Sequence variants of a minibinder against 7,8-dihydroneopterin aldolase

The target is a bacterial 7,8-dihydroneopterin aldolase.

Target sequence: MKCTLMGKIIIEEMEFYAFHGHYQEEQIVGNRFLVDLEMEADLAEPADSDNLNDAVNYQQAYQIIKNEMRRTKSNLLENIGKRILDALYEEMEGIEMASIRIRKLNPPMGGPIKSVGIKMSRKQKNR

Starting minibinder: NRFMRNLRELDRLGLSEAQVRRIVEDARRIEARGIGDSDEFQLAKAVQRAYARRQGLHELADQLQ

Folding the sequences together gives this model.
Amino acid sequence: MKCTLMGKIIIEEMEFYAFHGHYQEEQIVGNRFLVDLEMEADLAEPADSDNLNDAVNYQQAYQIIKNEMRRTKSNLLENIGKRILDALYEEMEGIEMASIRIRKLNPPMGGPIKSVGIKMSRKQKNR
Amino acid sequence: NRFMRNLRELDRLGLSEAQVRRIVEDARRIEARGIGDSDEFQLAKAVQRAYARRQGLHELADQLQ
Repeated sequence: MKCTLMGKIIIEEMEFYAFHGHYQEEQIVGNRFLVDLEMEADLAEPADSDNLNDAVNYQQAYQIIKNEMRRTKSNLLENIGKRILDALYEEMEGIEMASIRIRKLNPPMGGPIKSVGIKMSRKQKNR
Repeated sequence: NRFMRNLRELDRLGLSEAQVRRIVEDARRIEARGIGDSDEFQLAKAVQRAYARRQGLHELADQLQ
């Protein structure tokens, strides 16, 4: 008998320094970014076993996001978001839905703005 | 070589003192947060320091180590 315990694994405010941006000075001097991730998954097995190997590996998710934030310059936050979602689903198992929020801090928009950001979600396709 | 290319590009763009101050402040926040250990950040910091000095903004340049 198999029980389902749907829940969310949350990583908040992962902070990166990266060189994404539309303006040339952004790609030279860089900016601070915050990334938030939510992953929906069935948590029943790890909740019962208390075994790390049974859980969705949020340390792996962090490393995937870190690599994508640092390896290629993007002009648009949407592009970064797509690359991260693609990589998460390609490299990890057990994620039914992933939501990501990416914020660029202190953006060069001509006025005092704390951040600008996007939020993207994608469901796991049937396998 | 990347240093000189990036420095020349900032010279071409011609950043104002206000823009340089904002950039220097962000770099200091990155260092204070302990997330500035990448080669890319270190290059960016060096470029910013050199640019600020060439613009005569020595107090801002001195804030970057």

All structures and binding outcomes described here come from computation, and none has been measured.

1. The first round makes the edit Q48K in the binder's third helix, and the predicted result is essentially unchanged. The starting design has no reliable placement on the target, so its contacts are unknown. In the variant, Lys48 hydrogen-bonds to target Tyr17 and the backbone of Val29, and rests against Val29. These contacts bring no evident advantage, and the starting design remains the parent sequence.

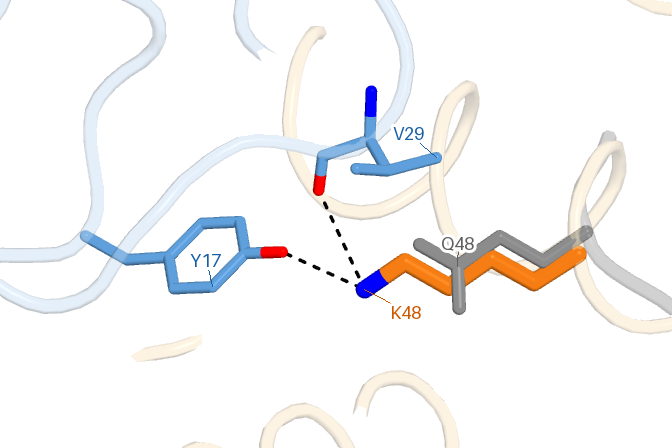
Q48K beside target Tyr17 and Val29, with the old side chain in gray, the new one in orange and target residues in blue. Each close-up shows one of several predicted models, with close polar atoms joined by dashes; the discussion ignores those that don't recur across predictions.

2. F41L, also in helix 3, is inferior by the score. Neither version is placed with confidence, so contacts cannot explain the result, although leucine offers less surface than the aromatic ring it replaces. Phe41 stays.

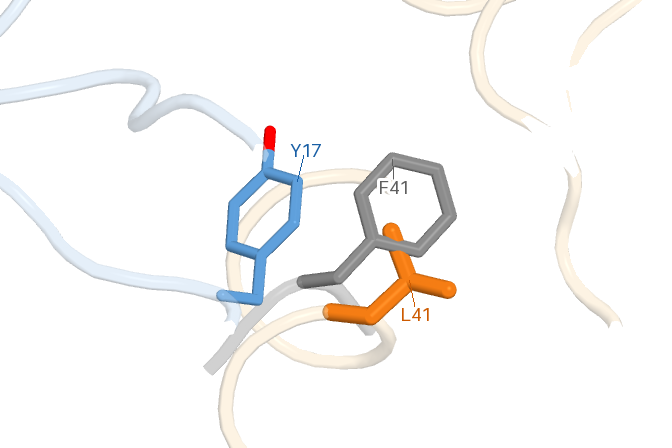
F41L near target Tyr17, with the old binder laid onto the new pose.

3. The edit A44Y, one turn along the same helix, gives a predicted loss. The binding geometry is again uncertain. Tyrosine may be too bulky for this position, and the binder keeps Ala44.

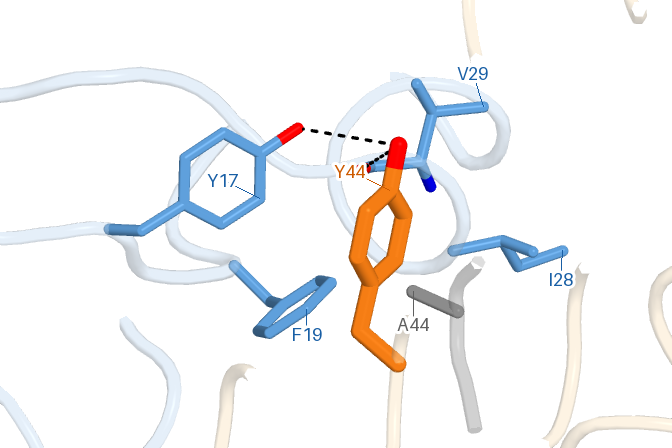
A44Y with target Tyr17, Phe19, Ile28 and Val29.

4. With R22T+D26L in helix 2, the design is less likely to bind, by the model. Two charged side chains disappear together, and no dependable structure shows what either change does. Neither edit can be blamed alone, and both are dropped.

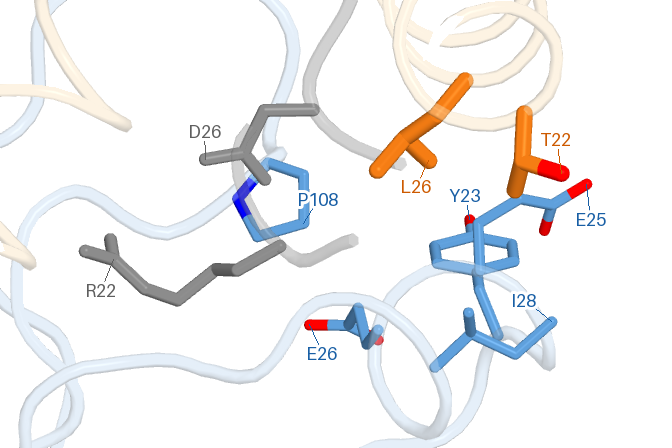
R22T+D26L near target Tyr23, Glu25, Glu26, Ile28 and Pro108, with the old binder laid onto the new pose.

5. Q19Y, in helix 2, gives a large predicted gain. Where the parent sequence has no settled placement, the variant sets Tyr19 against target Glu25, in a helix, and Pro108, in a loop. The ring plausibly helps seat the binder by covering the proline and the aliphatic part of the glutamate. This variant becomes the parent sequence.

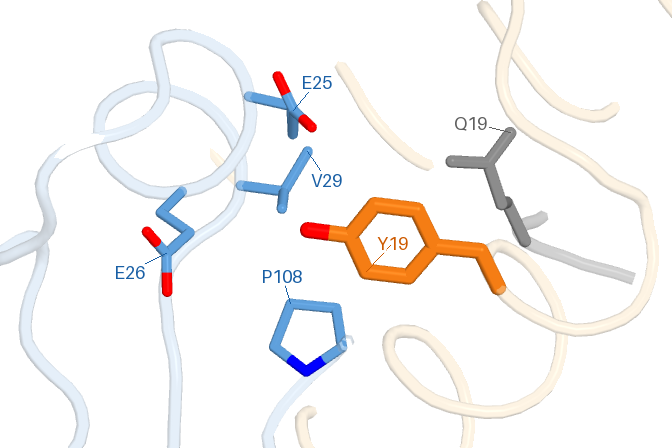
Q19Y with target Glu25, Glu26, Val29 and Pro108.

6. E40I, in helix 3, is predicted to destabilize the complex greatly. Both Glu40 and Ile40 lie against target Phe19, but the variant loses the salt bridge between binder Asp37 and target Arg70. A branched hydrophobic residue here may disturb the neighboring charged contacts, even though it seems a natural partner for phenylalanine. Glu40 is retained.

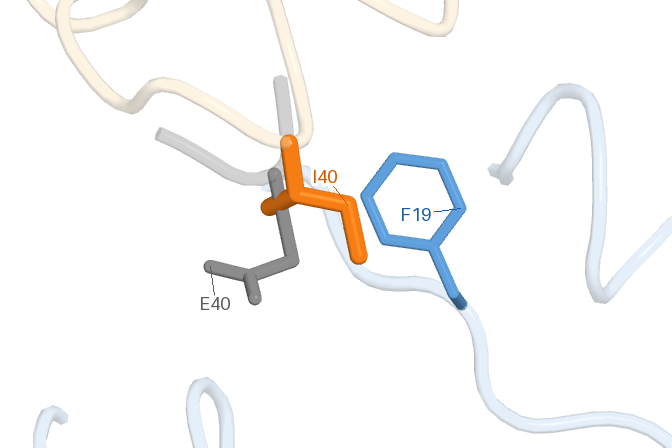
E40I beside target Phe19.

7. The helix 2 edit I30A is superior by the score. Ile30 touches target Glu15, Tyr17 and Arg32, whereas Ala30 reaches only Tyr17. Binder Asp26 also stops packing against Arg32, and binder Gln48 loses a hydrogen bond to Tyr17. In exchange, Ile35 in the binder's loop settles onto target Phe16 and Tyr17, which suggests that a smaller side chain lets the loop approach the target strand. The edit is carried forward.

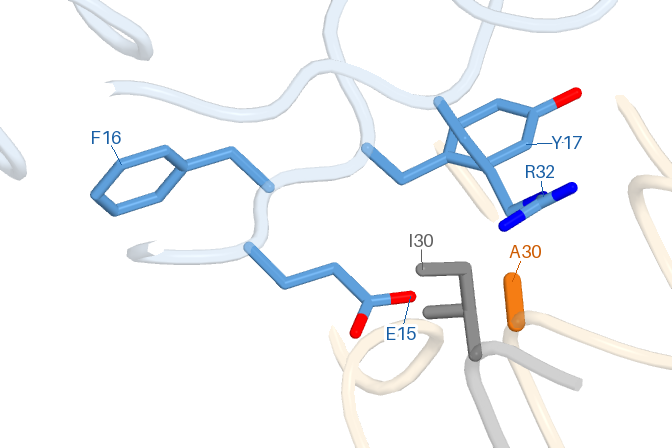
I30A with target Glu15, Phe16, Tyr17 and Arg32.

8. L15A, in the loop between the binder's first two helices, produces a predicted loss. Leu15 leans on target Glu25, while Ala15 holds no consistent contact with the target. A methyl group is probably too short to span the gap, and leucine stays.

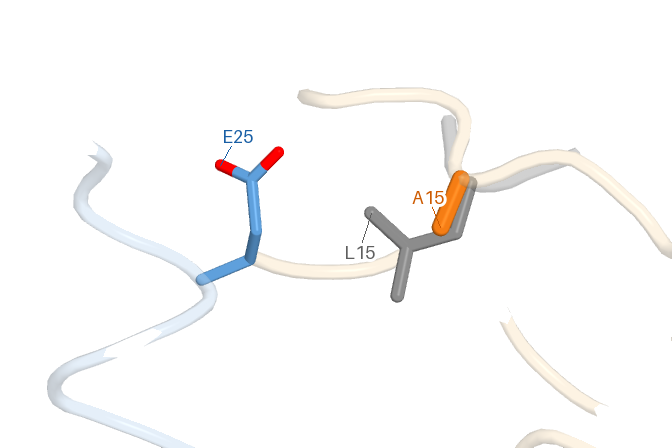
L15A beside target Glu25.

9. D26Q, in helix 2, leaves the prediction about level. Asp26 forms a salt bridge with target Arg32 and both touches and hydrogen-bonds to Asn106. Gln26 lies against both residues and hydrogen-bonds to each, as well as to the backbone of target Leu105. These neutral interactions appear to compensate for the lost charge pair without surpassing it, so the parent sequence keeps Asp26.

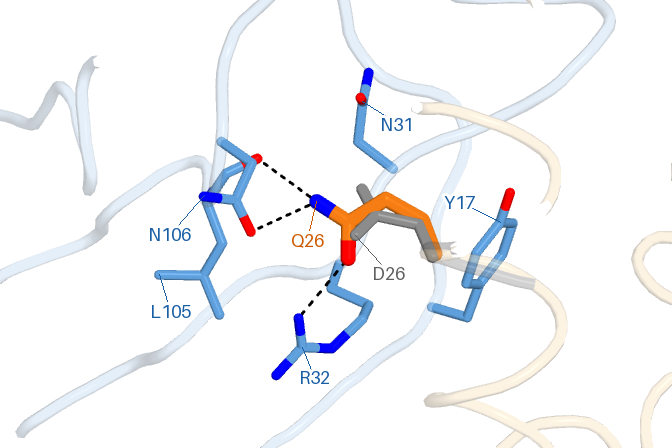
D26Q with target Arg32, Leu105, Asn106 and neighboring residues.

10. L10V+E40D, in helices 1 and 3, makes no appreciable difference by the score. Leu10 contacts target Glu25, Ile28 and Val29, of which Val10 keeps only Ile28. Asp40 meets target Phe19 as Glu40 does. Elsewhere, binder Asp26 gains packing against target Arg32, binder Gln48 regains its hydrogen bond to target Tyr17, and binder Ile35 leaves that tyrosine. The changes may offset one another, and neither edit is adopted.

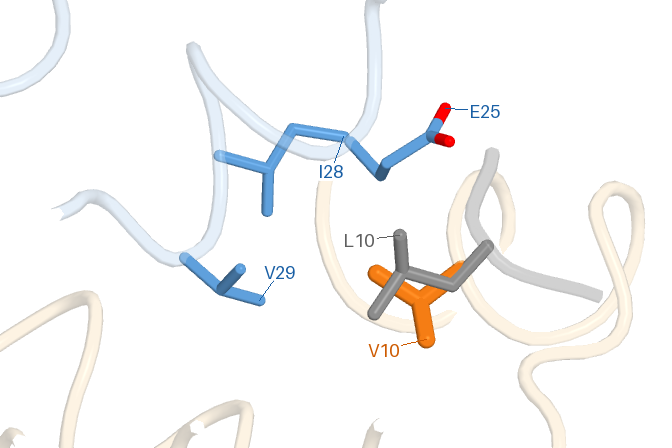
L10V with target Glu25, Ile28 and Val29.

11. After Y19R in helix 2, the design is about as likely to bind, by the model. Arg19 preserves the contact with target Pro108 and replaces the ring's packing against Glu25 with a salt bridge. The site thus seems to accept different chemistries that engage both residues. Tyr19 remains.

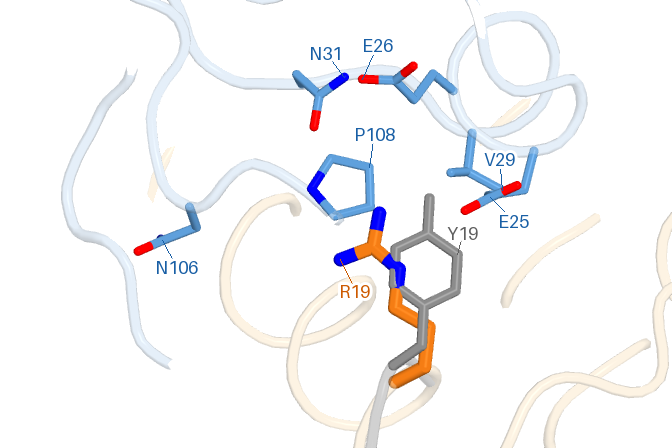
Y19R with target Glu25, Pro108 and surrounding residues.

12. R29Y+A44W, in helices 2 and 3, brings a large predicted loss. Arg29 lies against the similarly charged target Arg32; Tyr29 keeps that contact and adds packing and a hydrogen bond with target Glu15. Trp44 retains alanine's contacts with target Phe19 and Val29, reaches Tyr17 and hydrogen-bonds to the Val29 backbone. Binder Gln48 loses its own bond to that backbone and binder Leu10 leaves target Glu25, although binder Glu9 gains a hydrogen bond to target Gln24 and binder Asp26 gains packing against Arg32. Crowding at position 44 would agree with round 3, but this pair does not isolate the cause. Both edits are discarded.

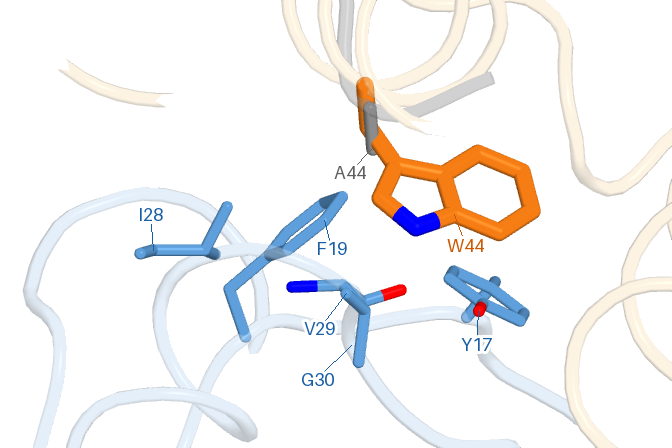
A44W with target Tyr17, Phe19, Ile28, Val29 and Gly30.

13. D26R, in helix 2, is far inferior by the score. Asp26 pairs with target Arg32 and hydrogen-bonds to Asn106, whereas the variant can no longer be positioned reliably. Since neutral glutamine is tolerated, the likely difficulty is a long, positive side chain facing Arg32, more than the absence of an acid. Asp26 is kept.

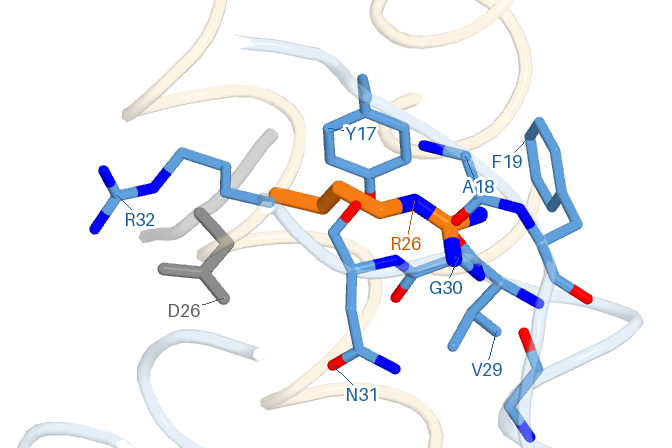
D26R near target Tyr17, Asn31, Arg32 and their neighbors, with the variant laid onto the earlier design's pose.

14. The helix 1 edit L10I is predicted to be roughly neutral. Isoleucine covers the same target residues as leucine, Glu25, Ile28 and Val29, and binder Asp26 gains packing against target Arg32. This surface appears indifferent to where the side chain branches. The parent sequence is unchanged.

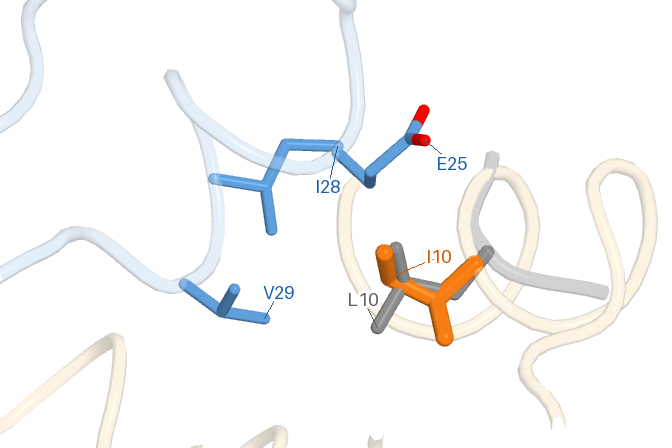
L10I with target Glu25, Ile28 and Val29.

15. R29A+Q48L, in helices 2 and 3, is predicted to stabilize the complex. Ala29 still touches target Arg32 but no longer puts a positive charge beside it, and binder Asp26 gains packing against the same arginine. Leu48 only grazes target Val29, giving up glutamine's fuller contact and backbone hydrogen bond. Relief of charge repulsion is a plausible explanation, though neither edit is tested alone, and removing that charge in round 12 accompanies a loss. Both edits enter the parent sequence.

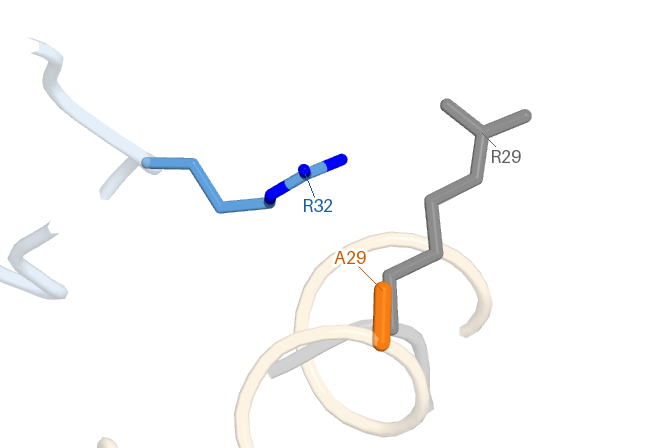
R29A beside target Arg32.

16. E9Q, in helix 1, yields neither a clear predicted gain nor a loss. Glu9 rests against target Gln24 and Ile28, while Gln9 hydrogen-bonds to Gln24 and keeps the Ile28 contact. The negative charge seems to matter little here, and Glu9 stays.

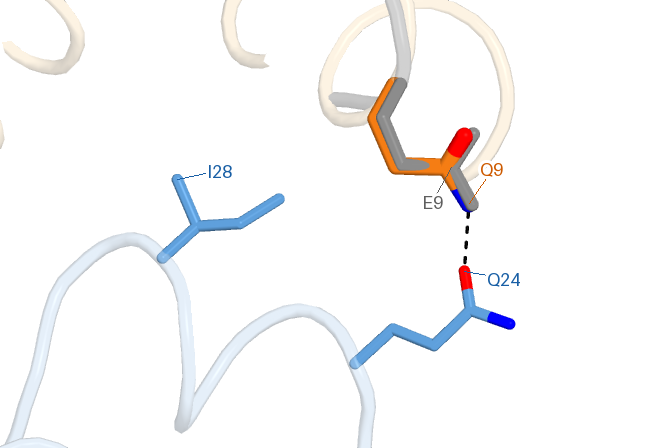
E9Q with target Gln24 and Ile28.

The best design of the series carries Q19Y+R29A+I30A+Q48L. It is far superior to the starting design by the score, and its interface is predicted with confidence.

Final sequence: NRFMRNLRELDRLGLSEAYVRRIVEDARAAEARGIGDSDEFQLAKAVLRAYARRQGLHELADQLQ

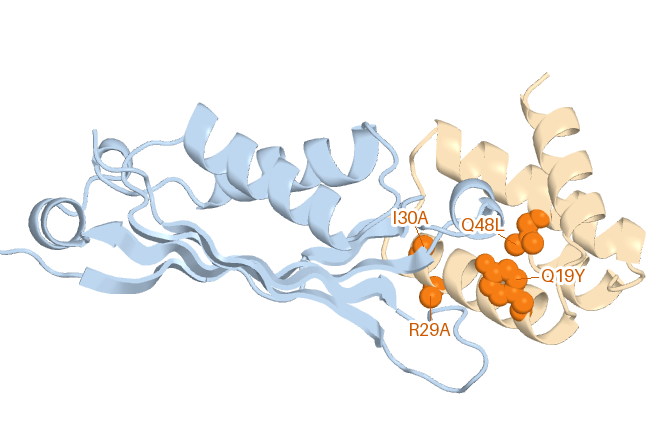
The whole final complex, with the target in pale blue, the binder in pale orange and the side chains that differ from the start as orange spheres.

Against this target, the predictions favor a side chain at binder position 19 that engages both target Glu25 and Pro108, with tyrosine and arginine serving about equally. Position 26 suits aspartate or glutamine, which offer polar bonds to target Arg32 and Asn106. Alanine is preferred to isoleucine at position 30, apparently leaving room for binder Ile35 to lie along target Glu15, Phe16 and Tyr17. Binder Ala29 and Leu48 are supported only as a pair.

In helix 3, the predictions favor Phe41 against target Tyr17, a small Ala44 against target Phe19 and Val29, and an acid at position 40. Salt bridges accompany this packing in the final model, linking binder Arg33, Asp37 and Glu40 to target Glu15, Arg70 and Lys73, respectively. The target helix bearing Glu25, Ile28 and Val29 is met by aliphatic binder side chains, notably leucine or isoleucine at position 10 and leucine at 15.

The predictions disfavor arginine at binder position 26, isoleucine at 40, leucine at 41, alanine at 15 and a bulky aromatic residue at 44. Overall, they favor side chains whose size and charge fit the local surface over those that merely add contacts.